# Reading a Nanobody Interface on a Bacterial Thioesterase

One glutamate, set in a strand of the target, drew more of the starting binder to it than any other residue did. The target is a thioesterase from Pseudomonadota, or possibly one domain of it, and the binder is a nanobody. Structures and verdicts here are all computed: each judgement about binding comes from a model's estimate of the interface, never from an experiment. Residues are numbered sequentially along each chain, not by an antibody scheme.

Target sequence: MAGLRIYETAILPEWIDYNGHLRDAYYTLIVSLASDALMDRLHLDAAYRKRTSCTLYTVEMHIHYLDEVKATDTALVGVRIVGADHKRIHAAFEILRAGHTGAAAVAEVMLLHVRQQGETAASVPFPPEVQAAIAQLEAETAGLSAAGPPSRRLELSSAPRSS

Starting nanobody: QVQLQESGGGTVQPGGSLKLSCSAAPEISSRIRVMGWFRQAPGQEREFVAGIFGLSGDSYYADSVKGRFTISRDNAMNAVYLQMNSVKAEDTAVYYCAAGKTSTSGYTESSYDYWGQGTQVTVSS

Folding the sequences together gives this model.
């Protein structure tokens, strides 16, 4: 079951390599733009940032590249709330291609609520209305399965040595 | 100037059908990335009904209308339509067309930048 559809975009020409495929860096850009869409859905929009000086920082991202995206594709992004606490959201994103089956990429991100003061920032709890929006979205996406492999340390395998 | 204009409202019997239309003014149509419908019954908050993405044309619905209502659009996002089938008394409301500049799934009013004036739908026996 795919995540809740939160964002879509055409593939811009500057995102494409000479083979006509989306470069790896731009998968992460698409996830970042989808995170902005998630923020807007959660009432963490431009007005909120201006009023409160608060925003979400991405503090960790894990991404798996599963298939190529071409210049003619439309990228569709689904989101699932994996969990949340008083100041953090663990979100999972899938990048899909319109008219195709299966995800082209999957990503997990950890988002932290911060108040910006000059050149510094400190983590702060979500206000009640944002906590309610997160809980509602978590409930709406409950039971959706993880779309891709779990995050793990990269390694090359070694054959066992015989004695 | 009116940026979004609804039409097609009226009275319909329970179980009947009605089609709403919404047209976007030319000066905003190139900026639209998502369109949707909301409704407001007397004494109630305005609630999401249906939305549609501009690029994919994927649609999404409030649970209360899934299977009964269908949202559609023209290719240029100049217009959006709401086909209301199997209508119920609880569908009585003023229906508002909305359009957003951001390609998000807009389940809340804050996701939308432009609003129509509304068209009344009344379901009565």
């Amino acid at each position: 079951m795919a995540g809740l559809r939160i964002y879509e975009t055409a593939i811009l020409p500057e995102w494409i390599d000479y083979n006509g495929h989306l470069r790896d860096a731009y998968y992460t850009l698409i996830v970042s733009l989808a995170s902005d869409a998630l923020m807007d859905r959660l009432h963490l929009d431009a007005a909120y940032r201006k009023r409160t000086s608060c925003t979400l920082y991405t503090v960790e991202m894990h991404i798996h590249y599963l298939d190529e995206v071409k210049a003619t594709d439309t990228a569709l992004v689904g989101v699932r709330i994996v969990g949340a606490d008083h100041k953090r959201i663990h979100a999972a994103f899938e990048i899909l291609r319109a008219g195709h089956t299966g995800a082209a990429a999957v990503a997990e991100v950890m988002l932290l609520h911060v108040r910006q003061q000059g050149e510094t920032a400190a983590s702060v709890p979500f206000p009640p209305e944002v906590q309610a929006a997160i809980a509602q979205l978590e409930a709406e996406t409950a039971g959706l399965s993880a779309a891709g492999p779990p995050s793990r340390r990269l390694e090359l395998s070694s054959a066992p040595r015989s004695s | 100037q009116v940026q979004l204009q609804e039409s097609g409202g009226g009275t319909v019997q329970p179980g009947g059908s009605l089609k709403l239309s919404c047209s976007a003014a030319p000066e905003i149509s190139s900026r639209i990335r998502v369109m949707g419908w909301f409704r407001q019954a007397p004494g109630q908050e305005r609630e999401f009904v249906a939305g549609i993405f501009g690029l994919s044309g994927d649609s999404y619905y409030a649970d209360s209308v899934k299977g009964r209502f269908t949202i559609s659009r023209d290719n240029a996002m100049n217009a959006v339509y709401l086909q209301m089938n199997s209508v119920k008394a609880e569908d009585t409301a003023v229906y508002y067309c909305a359009a957003g500049k951001t390609s998000t799934s807009g389940y809340t009013e804050s996701s939308y930048d432009y609003w129509g004036q509304g068209t009344q739908v009344t379901v009565s026996s």

The glutamate is target E8. In the starting model, binder CDR2 residues F53, G54, L55 and S56 all met it, as did S103 from CDR3. F53 also covered target R5, I6 and Y7, while L55 reached T9, A10 and T74. Around this core, binder D58 formed a salt bridge with target R5, S105 paired with I6 through the backbone, T104 rested on A37, and Y107 lay against R41. Each candidate below is compared with the parent sequence, meaning the best design up to that point.

## 1. L55N/S110T

This candidate joined a CDR2 mutation, L55N, to a CDR3 mutation, S110T. It came out far behind in the prediction, and the parent sequence was kept. L55 had packed against target E8, T9, A10 and T74 and made a backbone hydrogen bond to E8; S110 had only grazed D45. The model found no reliable placement for the variant, so its new contacts cannot be read. Asparagine's polarity may have suited L55's packing role poorly, though S110T could have contributed.

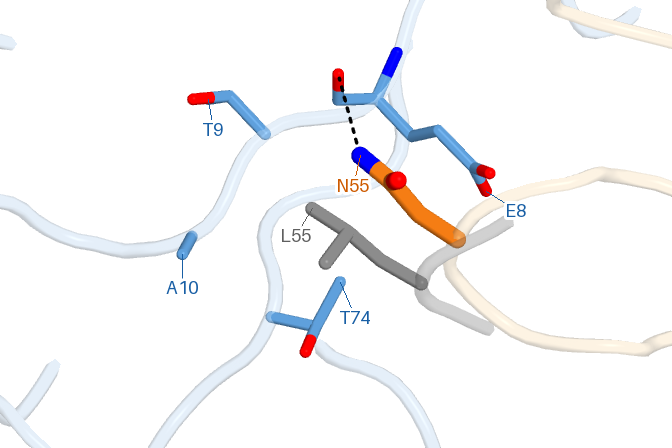
Close-up of L55N with target residues E8, T9, A10 and T74; the old side chain is gray, the new one orange and the target's residues blue. Dashes in these pictures mark polar contacts in a single prediction; the discussion ignores those that don't recur across predictions.

## 2. F53Y/S103Y

Here F53Y in CDR2 was paired with S103Y in CDR3. The pair was predicted to weaken binding greatly, so the parent sequence stood. F53 had lain across target R5, I6, Y7 and E8, and S103 had packed on E8 while pairing with it backbone to backbone. Neither tyrosine could be placed with confidence. The much larger side chain at 103 may have been hard to fit beside E8, but the two mutations were not separated.

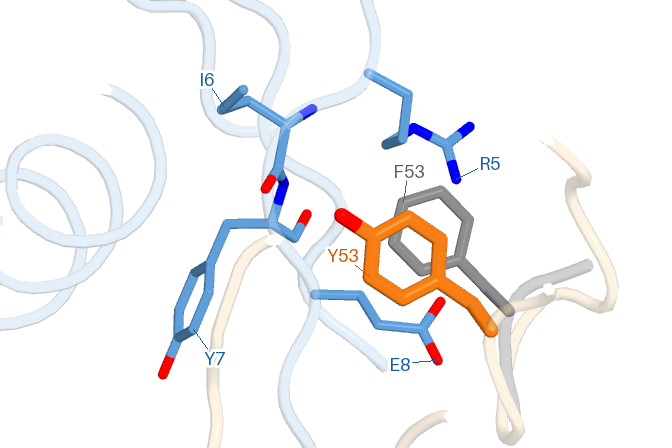
Close-up of F53Y with target residues R5, I6, Y7 and E8.

## 3. T104S/S111L

Both mutations, T104S and S111L, fell in CDR3. The prediction barely moved, and the parent sequence was retained. S104 still rested on target A37, as T104 had. At 111, where serine had made no lasting contact, leucine packed against target D40. The longer side chain probably made that contact possible, yet it brought no visible overall benefit in this pairing.

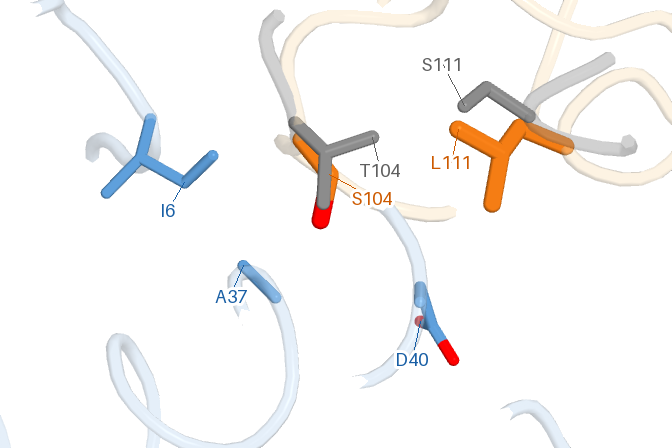
Close-up of T104S and S111L with target residues I6, A37 and D40.

## 4. S105L/S110E

This candidate carried S105L and S110E, again in CDR3. It finished far behind in the prediction and was not carried forward. S105 had packed on target I6 and paired with it through the backbone, while S110 had sat at the margin near D45. No dependable arrangement emerged for either new side chain. Glutamate at 110 would bring a negative charge towards the like-charged D45, a possible penalty, but the share due to S105L is unknown.

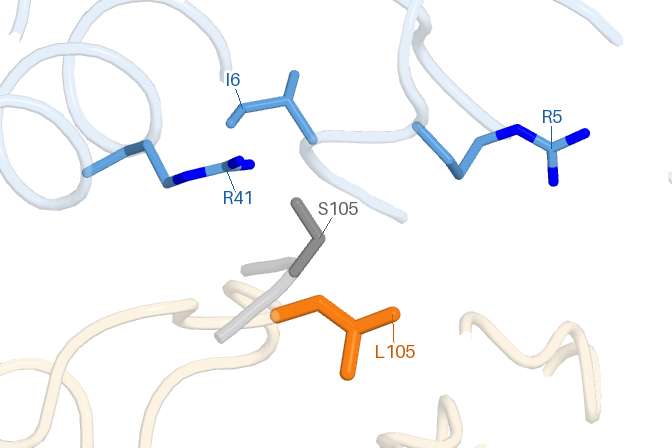
Close-up of S105L, laid onto the earlier design's pose, with target residues R5, I6 and R41.

## 5. S103Y/T108Y

S103Y returned, this time alongside T108Y. Binding was again predicted to be much weaker, and the parent sequence was unchanged. S103 had contributed packing and a backbone pairing at target E8; T108 had made only slight contact with H43. The variant's interface was too uncertain to interpret. Two small side chains had become large aromatic ones, and crowding is a plausible cause, though which position mattered more remains open.

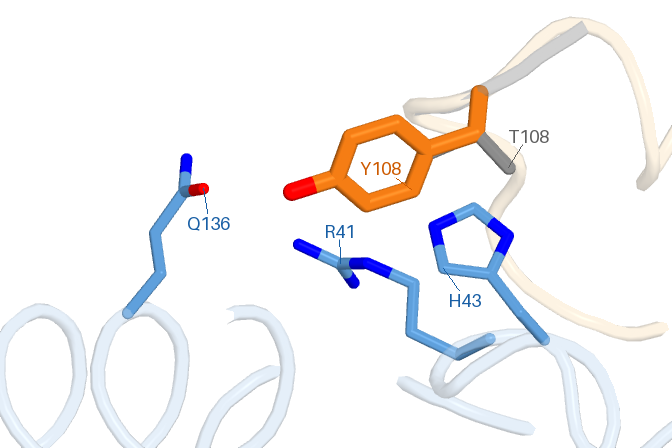
Close-up of T108Y, laid onto the earlier design's pose, with target residues R41, H43 and Q136.

## 6. S103F/S105V

S103F and S105V altered two neighbouring contact points in CDR3. The candidate came out far behind in the prediction, leaving the parent sequence in place. The original serines had paired through their backbones with target E8 and I6 respectively, and each had packed on its partner. The model could not settle the new interface. Both replacements were bulkier and lacked serine's hydroxyl, which may have suited this stretch badly.

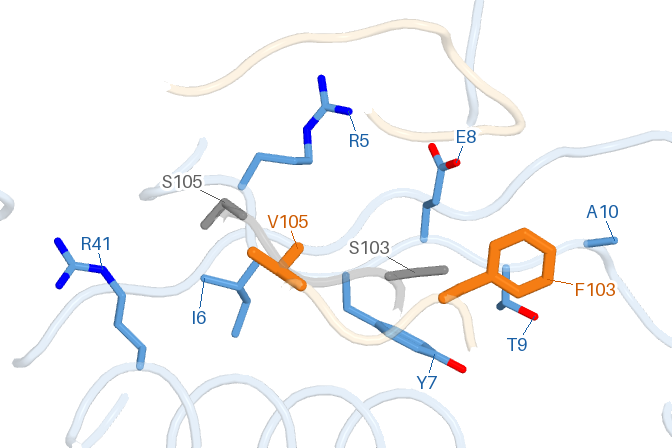
Close-up of S103F and S105V with target residues R5, I6, Y7, E8, T9, A10 and R41.

## 7. T102S/T104S

T104S reappeared, now with T102S in place of a change at 111. This candidate came out ahead in the prediction and became the parent sequence. Position 102 had no steady target contact before or after. At 104, threonine's packing on target A37 gave way to faint serine contacts with I6, Y7 and A37. Those contacts do not explain the gain, and it cannot be assigned to either mutation.

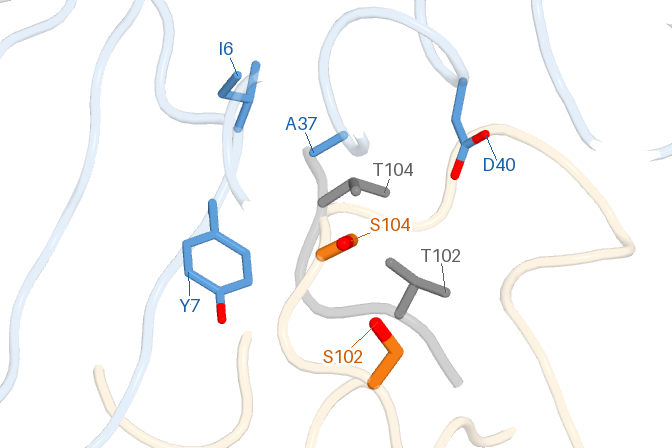
Close-up of T104S and T102S with target residues I6, Y7, A37 and D40.

## 8. G100K/S111L

G100K was combined with S111L, both in CDR3. The pair was predicted to strengthen binding, and it was carried forward as the new parent sequence. K100 made no steady target contact, just as G100 had made none. L111 packed on target D40, which S111 had only brushed, while S103 lost a side-chain hydrogen bond to the backbone of E8. Leucine's greater size may have helped, but the contacts alone do not settle the source of the gain.

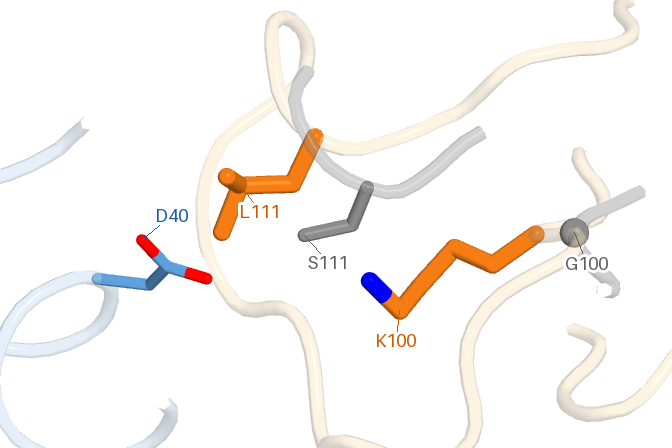
Close-up of S111L and G100K with target residue D40.

## 9. F53K/L55V

Two central CDR2 residues changed together: F53K and L55V. The result was far behind in the prediction, and the parent sequence remained. F53 had covered target R5, I6, Y7, E8 and L76; L55 had packed on E8, T9, A10 and T74 and held E8 by a backbone hydrogen bond. No trustworthy placement was found for the replacements. Lysine gave up an aromatic surface and added positive charge near R5, a likely disadvantage, though L55V was never tested apart from it.

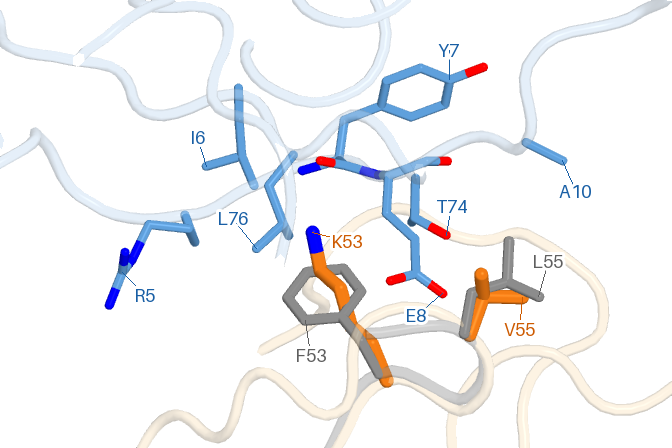
Close-up of F53K and L55V, laid onto the earlier design's pose, with target residues R5, I6, Y7, E8, A10, T74 and L76.

## 10. D58G/S105D

D58G removed an acidic side chain from CDR2, while S105D introduced one in CDR3. Binding was predicted to be weaker, and the parent sequence was kept. D58 had formed a salt bridge with target R5 and packed on L76; G58 hardly met R5. D105 gained a salt bridge with R41 and kept its backbone pairing with I6, but the serine's side-chain hydrogen bond to the R5 backbone disappeared. Elsewhere, S56 and S103 gained hydrogen bonds to R5 and the E8 backbone, and G54 lost its bond to E8. Losing the charge pairing at R5 probably hurt, despite the new one at R41.

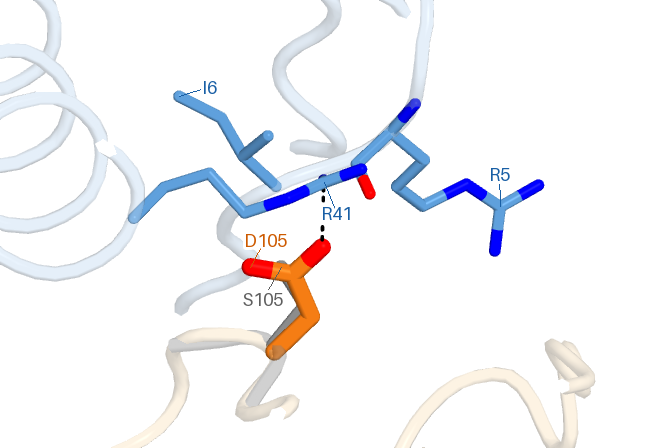
Close-up of S105D with target residues R5, I6 and R41.

## 11. L55V/S56P

This candidate set L55V beside S56P in CDR2. It fell far behind in the prediction, so the parent sequence stayed. L55 had packed around target E8, T9, A10 and T74, while S56 had made two hydrogen bonds to E8, one through its backbone, and touched L76. The altered loop had no confident modelled position. Proline lacks serine's hydroxyl, so it could not replace the side-chain bond, a probable but unisolated cost.

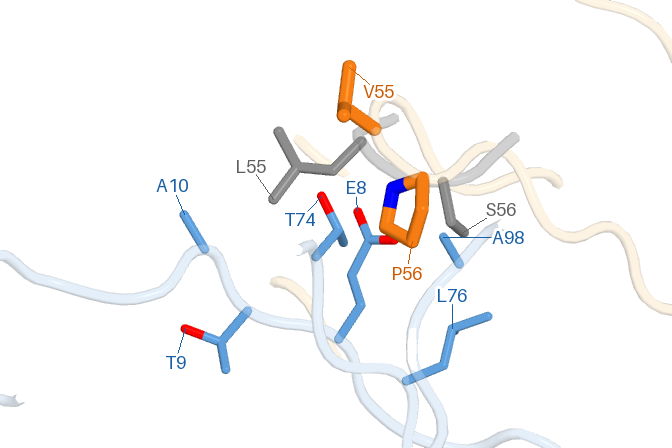
Close-up of L55V and S56P, laid onto the earlier design's pose, with target residues E8, T9, A10, T74, L76 and A98.

## 12. S104H/Y107R

S104H and Y107R both changed CDR3. The candidate came out behind in the prediction and was set aside. H104 reached further than S104: beyond target A37 it packed on Y7 and D36, and it formed a hydrogen bond to D40. At 107, however, tyrosine's packing on R41 was replaced by an arginine close to that same arginine. Repulsion between like charges may have outweighed the histidine's additional contacts.

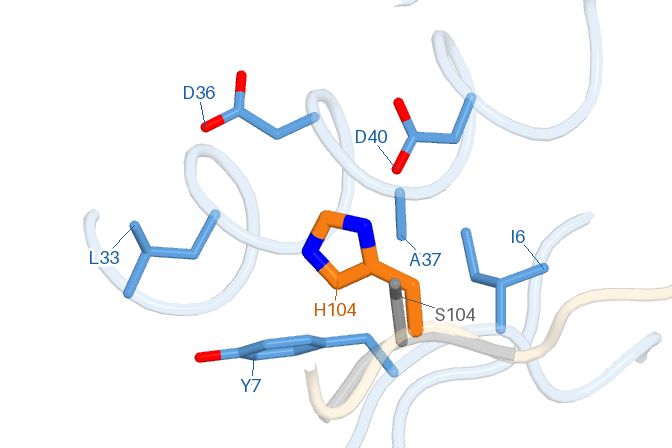
Close-up of S104H with target residues I6, Y7, L33, D36, A37 and D40.

## 13. G54L/S103T

G54L in CDR2 was tried with S103T in CDR3. The prediction placed it far behind, and the parent sequence held. G54 had made a backbone hydrogen bond to target E8; L54 merely skimmed that residue. T103 kept the backbone pairing with E8 and added a side-chain hydrogen bond to E8's backbone, but lost packing on Y7, and L55 let go of T9. Leucine's bulk at 54 is a possible cause, although the effect of S103T was not isolated.

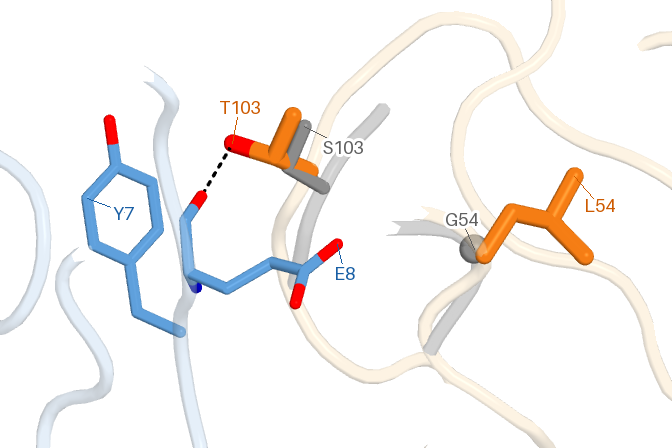
Close-up of S103T and G54L with target residues Y7 and E8.

## 14. F53L/L55I

F53L and L55I exchanged two CDR2 side chains for other nonpolar ones. Even so, binding was predicted to be much weaker, and the parent sequence was not replaced. F53 had covered target R5, I6, Y7, E8 and L76, whereas L53 packed only on E8. I55 kept its backbone hydrogen bond to E8 and its packing on E8, T9 and T74, but lost A10. S103 and S105 also lost packing on Y7 and I6. Leucine's smaller, non-aromatic side chain probably could not cover what phenylalanine had.

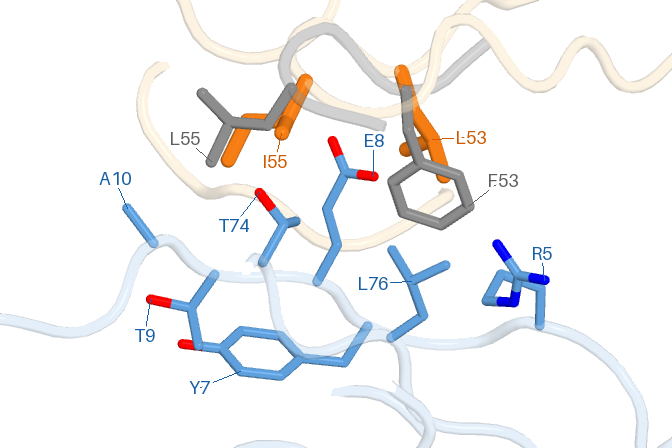
Close-up of L55I and F53L with target residues R5, Y7, E8, T9, A10, T74 and L76.

## 15. G54D/S103K

G54D brought a negative charge to CDR2, and S103K a positive one to CDR3. This candidate came out behind in the prediction, and the parent sequence was retained. D54 preserved the backbone hydrogen bond to target E8. K103 kept its predecessor's contacts with Y7 and E8, then added packing and a hydrogen bond at T9. The contact list therefore shows no loss; an unfavorable negative charge near E8 is one possible explanation.

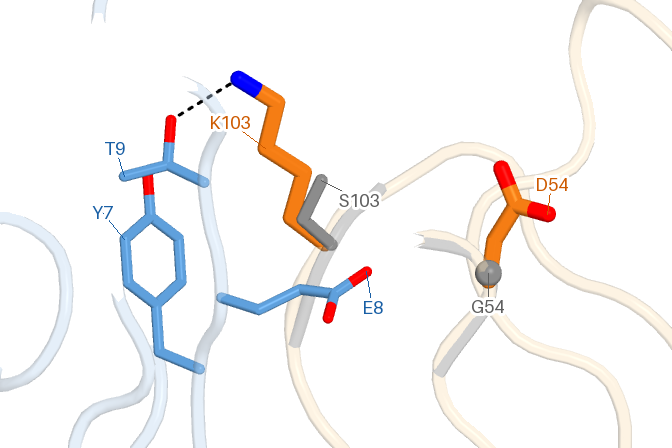
Close-up of S103K and G54D with target residues Y7, E8 and T9.

## 16. S104T/S105G

S104T restored the starting residue at 104, while S105G stripped the side chain from its neighbour. The pair was predicted to weaken binding greatly and was not adopted. T104 still packed on target A37. G105 kept the backbone pairing with I6 but lost packing there and the side-chain hydrogen bond to the R5 backbone. Y107 gained a bond to that backbone, while S103 lost Y7 and L111 lost D40. The missing serine side chain likely contributed, but S104T may have mattered too.

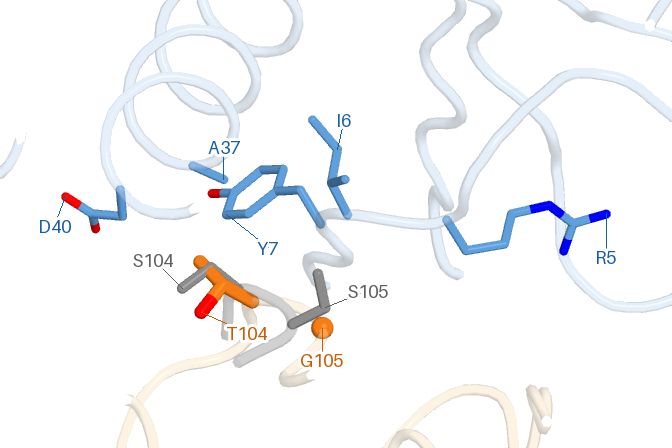
Close-up of S104T and S105G with target residues R5, I6, Y7, A37 and D40.

## 17. G54A/T108S

G54A made a small change in CDR2, and T108S trimmed a CDR3 side chain. The candidate came out ahead in the prediction and became the parent sequence. A54 only lightly touched target E8, without G54's backbone hydrogen bond. S108 grazed D45 where T108 had grazed H43. S103 exchanged its backbone pairing with E8 for a side-chain bond to E8's backbone, S104 gained packing and a hydrogen bond at D40, and S105 lost packing on I6. The new D40 contacts may have helped, but neither mutation can claim the gain alone.

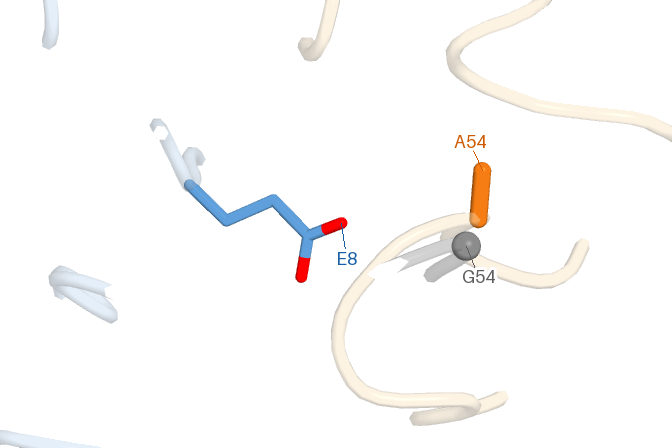
Close-up of G54A with target residue E8.

## The final design

The last parent sequence was the best overall, and its predicted binding was far stronger than the start's. It carried G54A, G100K, T102S, T104S, T108S and S111L.

Final nanobody: QVQLQESGGGTVQPGGSLKLSCSAAPEISSRIRVMGWFRQAPGQEREFVAGIFALSGDSYYADSVKGRFTISRDNAMNAVYLQMNSVKAEDTAVYYCAAKKSSSSGYSESLYDYWGQGTQVTVSS

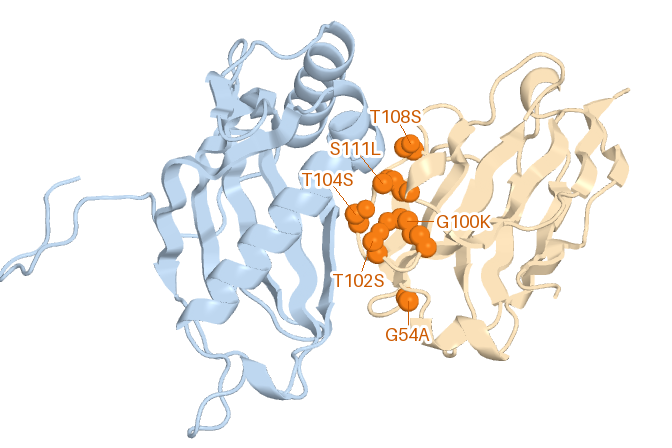
The whole final complex, with the target pale blue, the binder pale orange and the side chains that differ from the start shown as orange spheres.

## What this target wants from a binder

The predictions favor a CDR2 that covers the strand around target E8 with nonpolar side chains of a particular shape. At 53 they favor phenylalanine: tyrosine, lysine and leucine all fell far behind. At 55 they favor leucine, since asparagine, valine and isoleucine did no better. Every one of those tests included a second mutation, so the pattern is suggestive rather than proven. Position 54 appears to want something small and uncharged; alanine was in a winning pair, leucine and aspartate in losing ones.

Polar contacts complete the site. Serine at 56 bonds to E8, and aspartate at 58 suits the positive charge of R5, though each was challenged only once, in company. In CDR3, serine is the safest choice at 103 and 105, where every replacement tried came out behind. Serine at 104 also looks favorable, but less certainly. Tyrosine at 107 packs on R41, where an added positive charge is best avoided. Leucine at 111 can pack on D40, with a benefit that depended on its companions or on the parent sequence.

Large aromatics at 103 and a negative charge at 110, near D45, are poor bets. Positions 100 and 102 made no steady contact, so their changes teach little about recognition. One blemish remains untested: binder D63 sits near the like-charged target E140.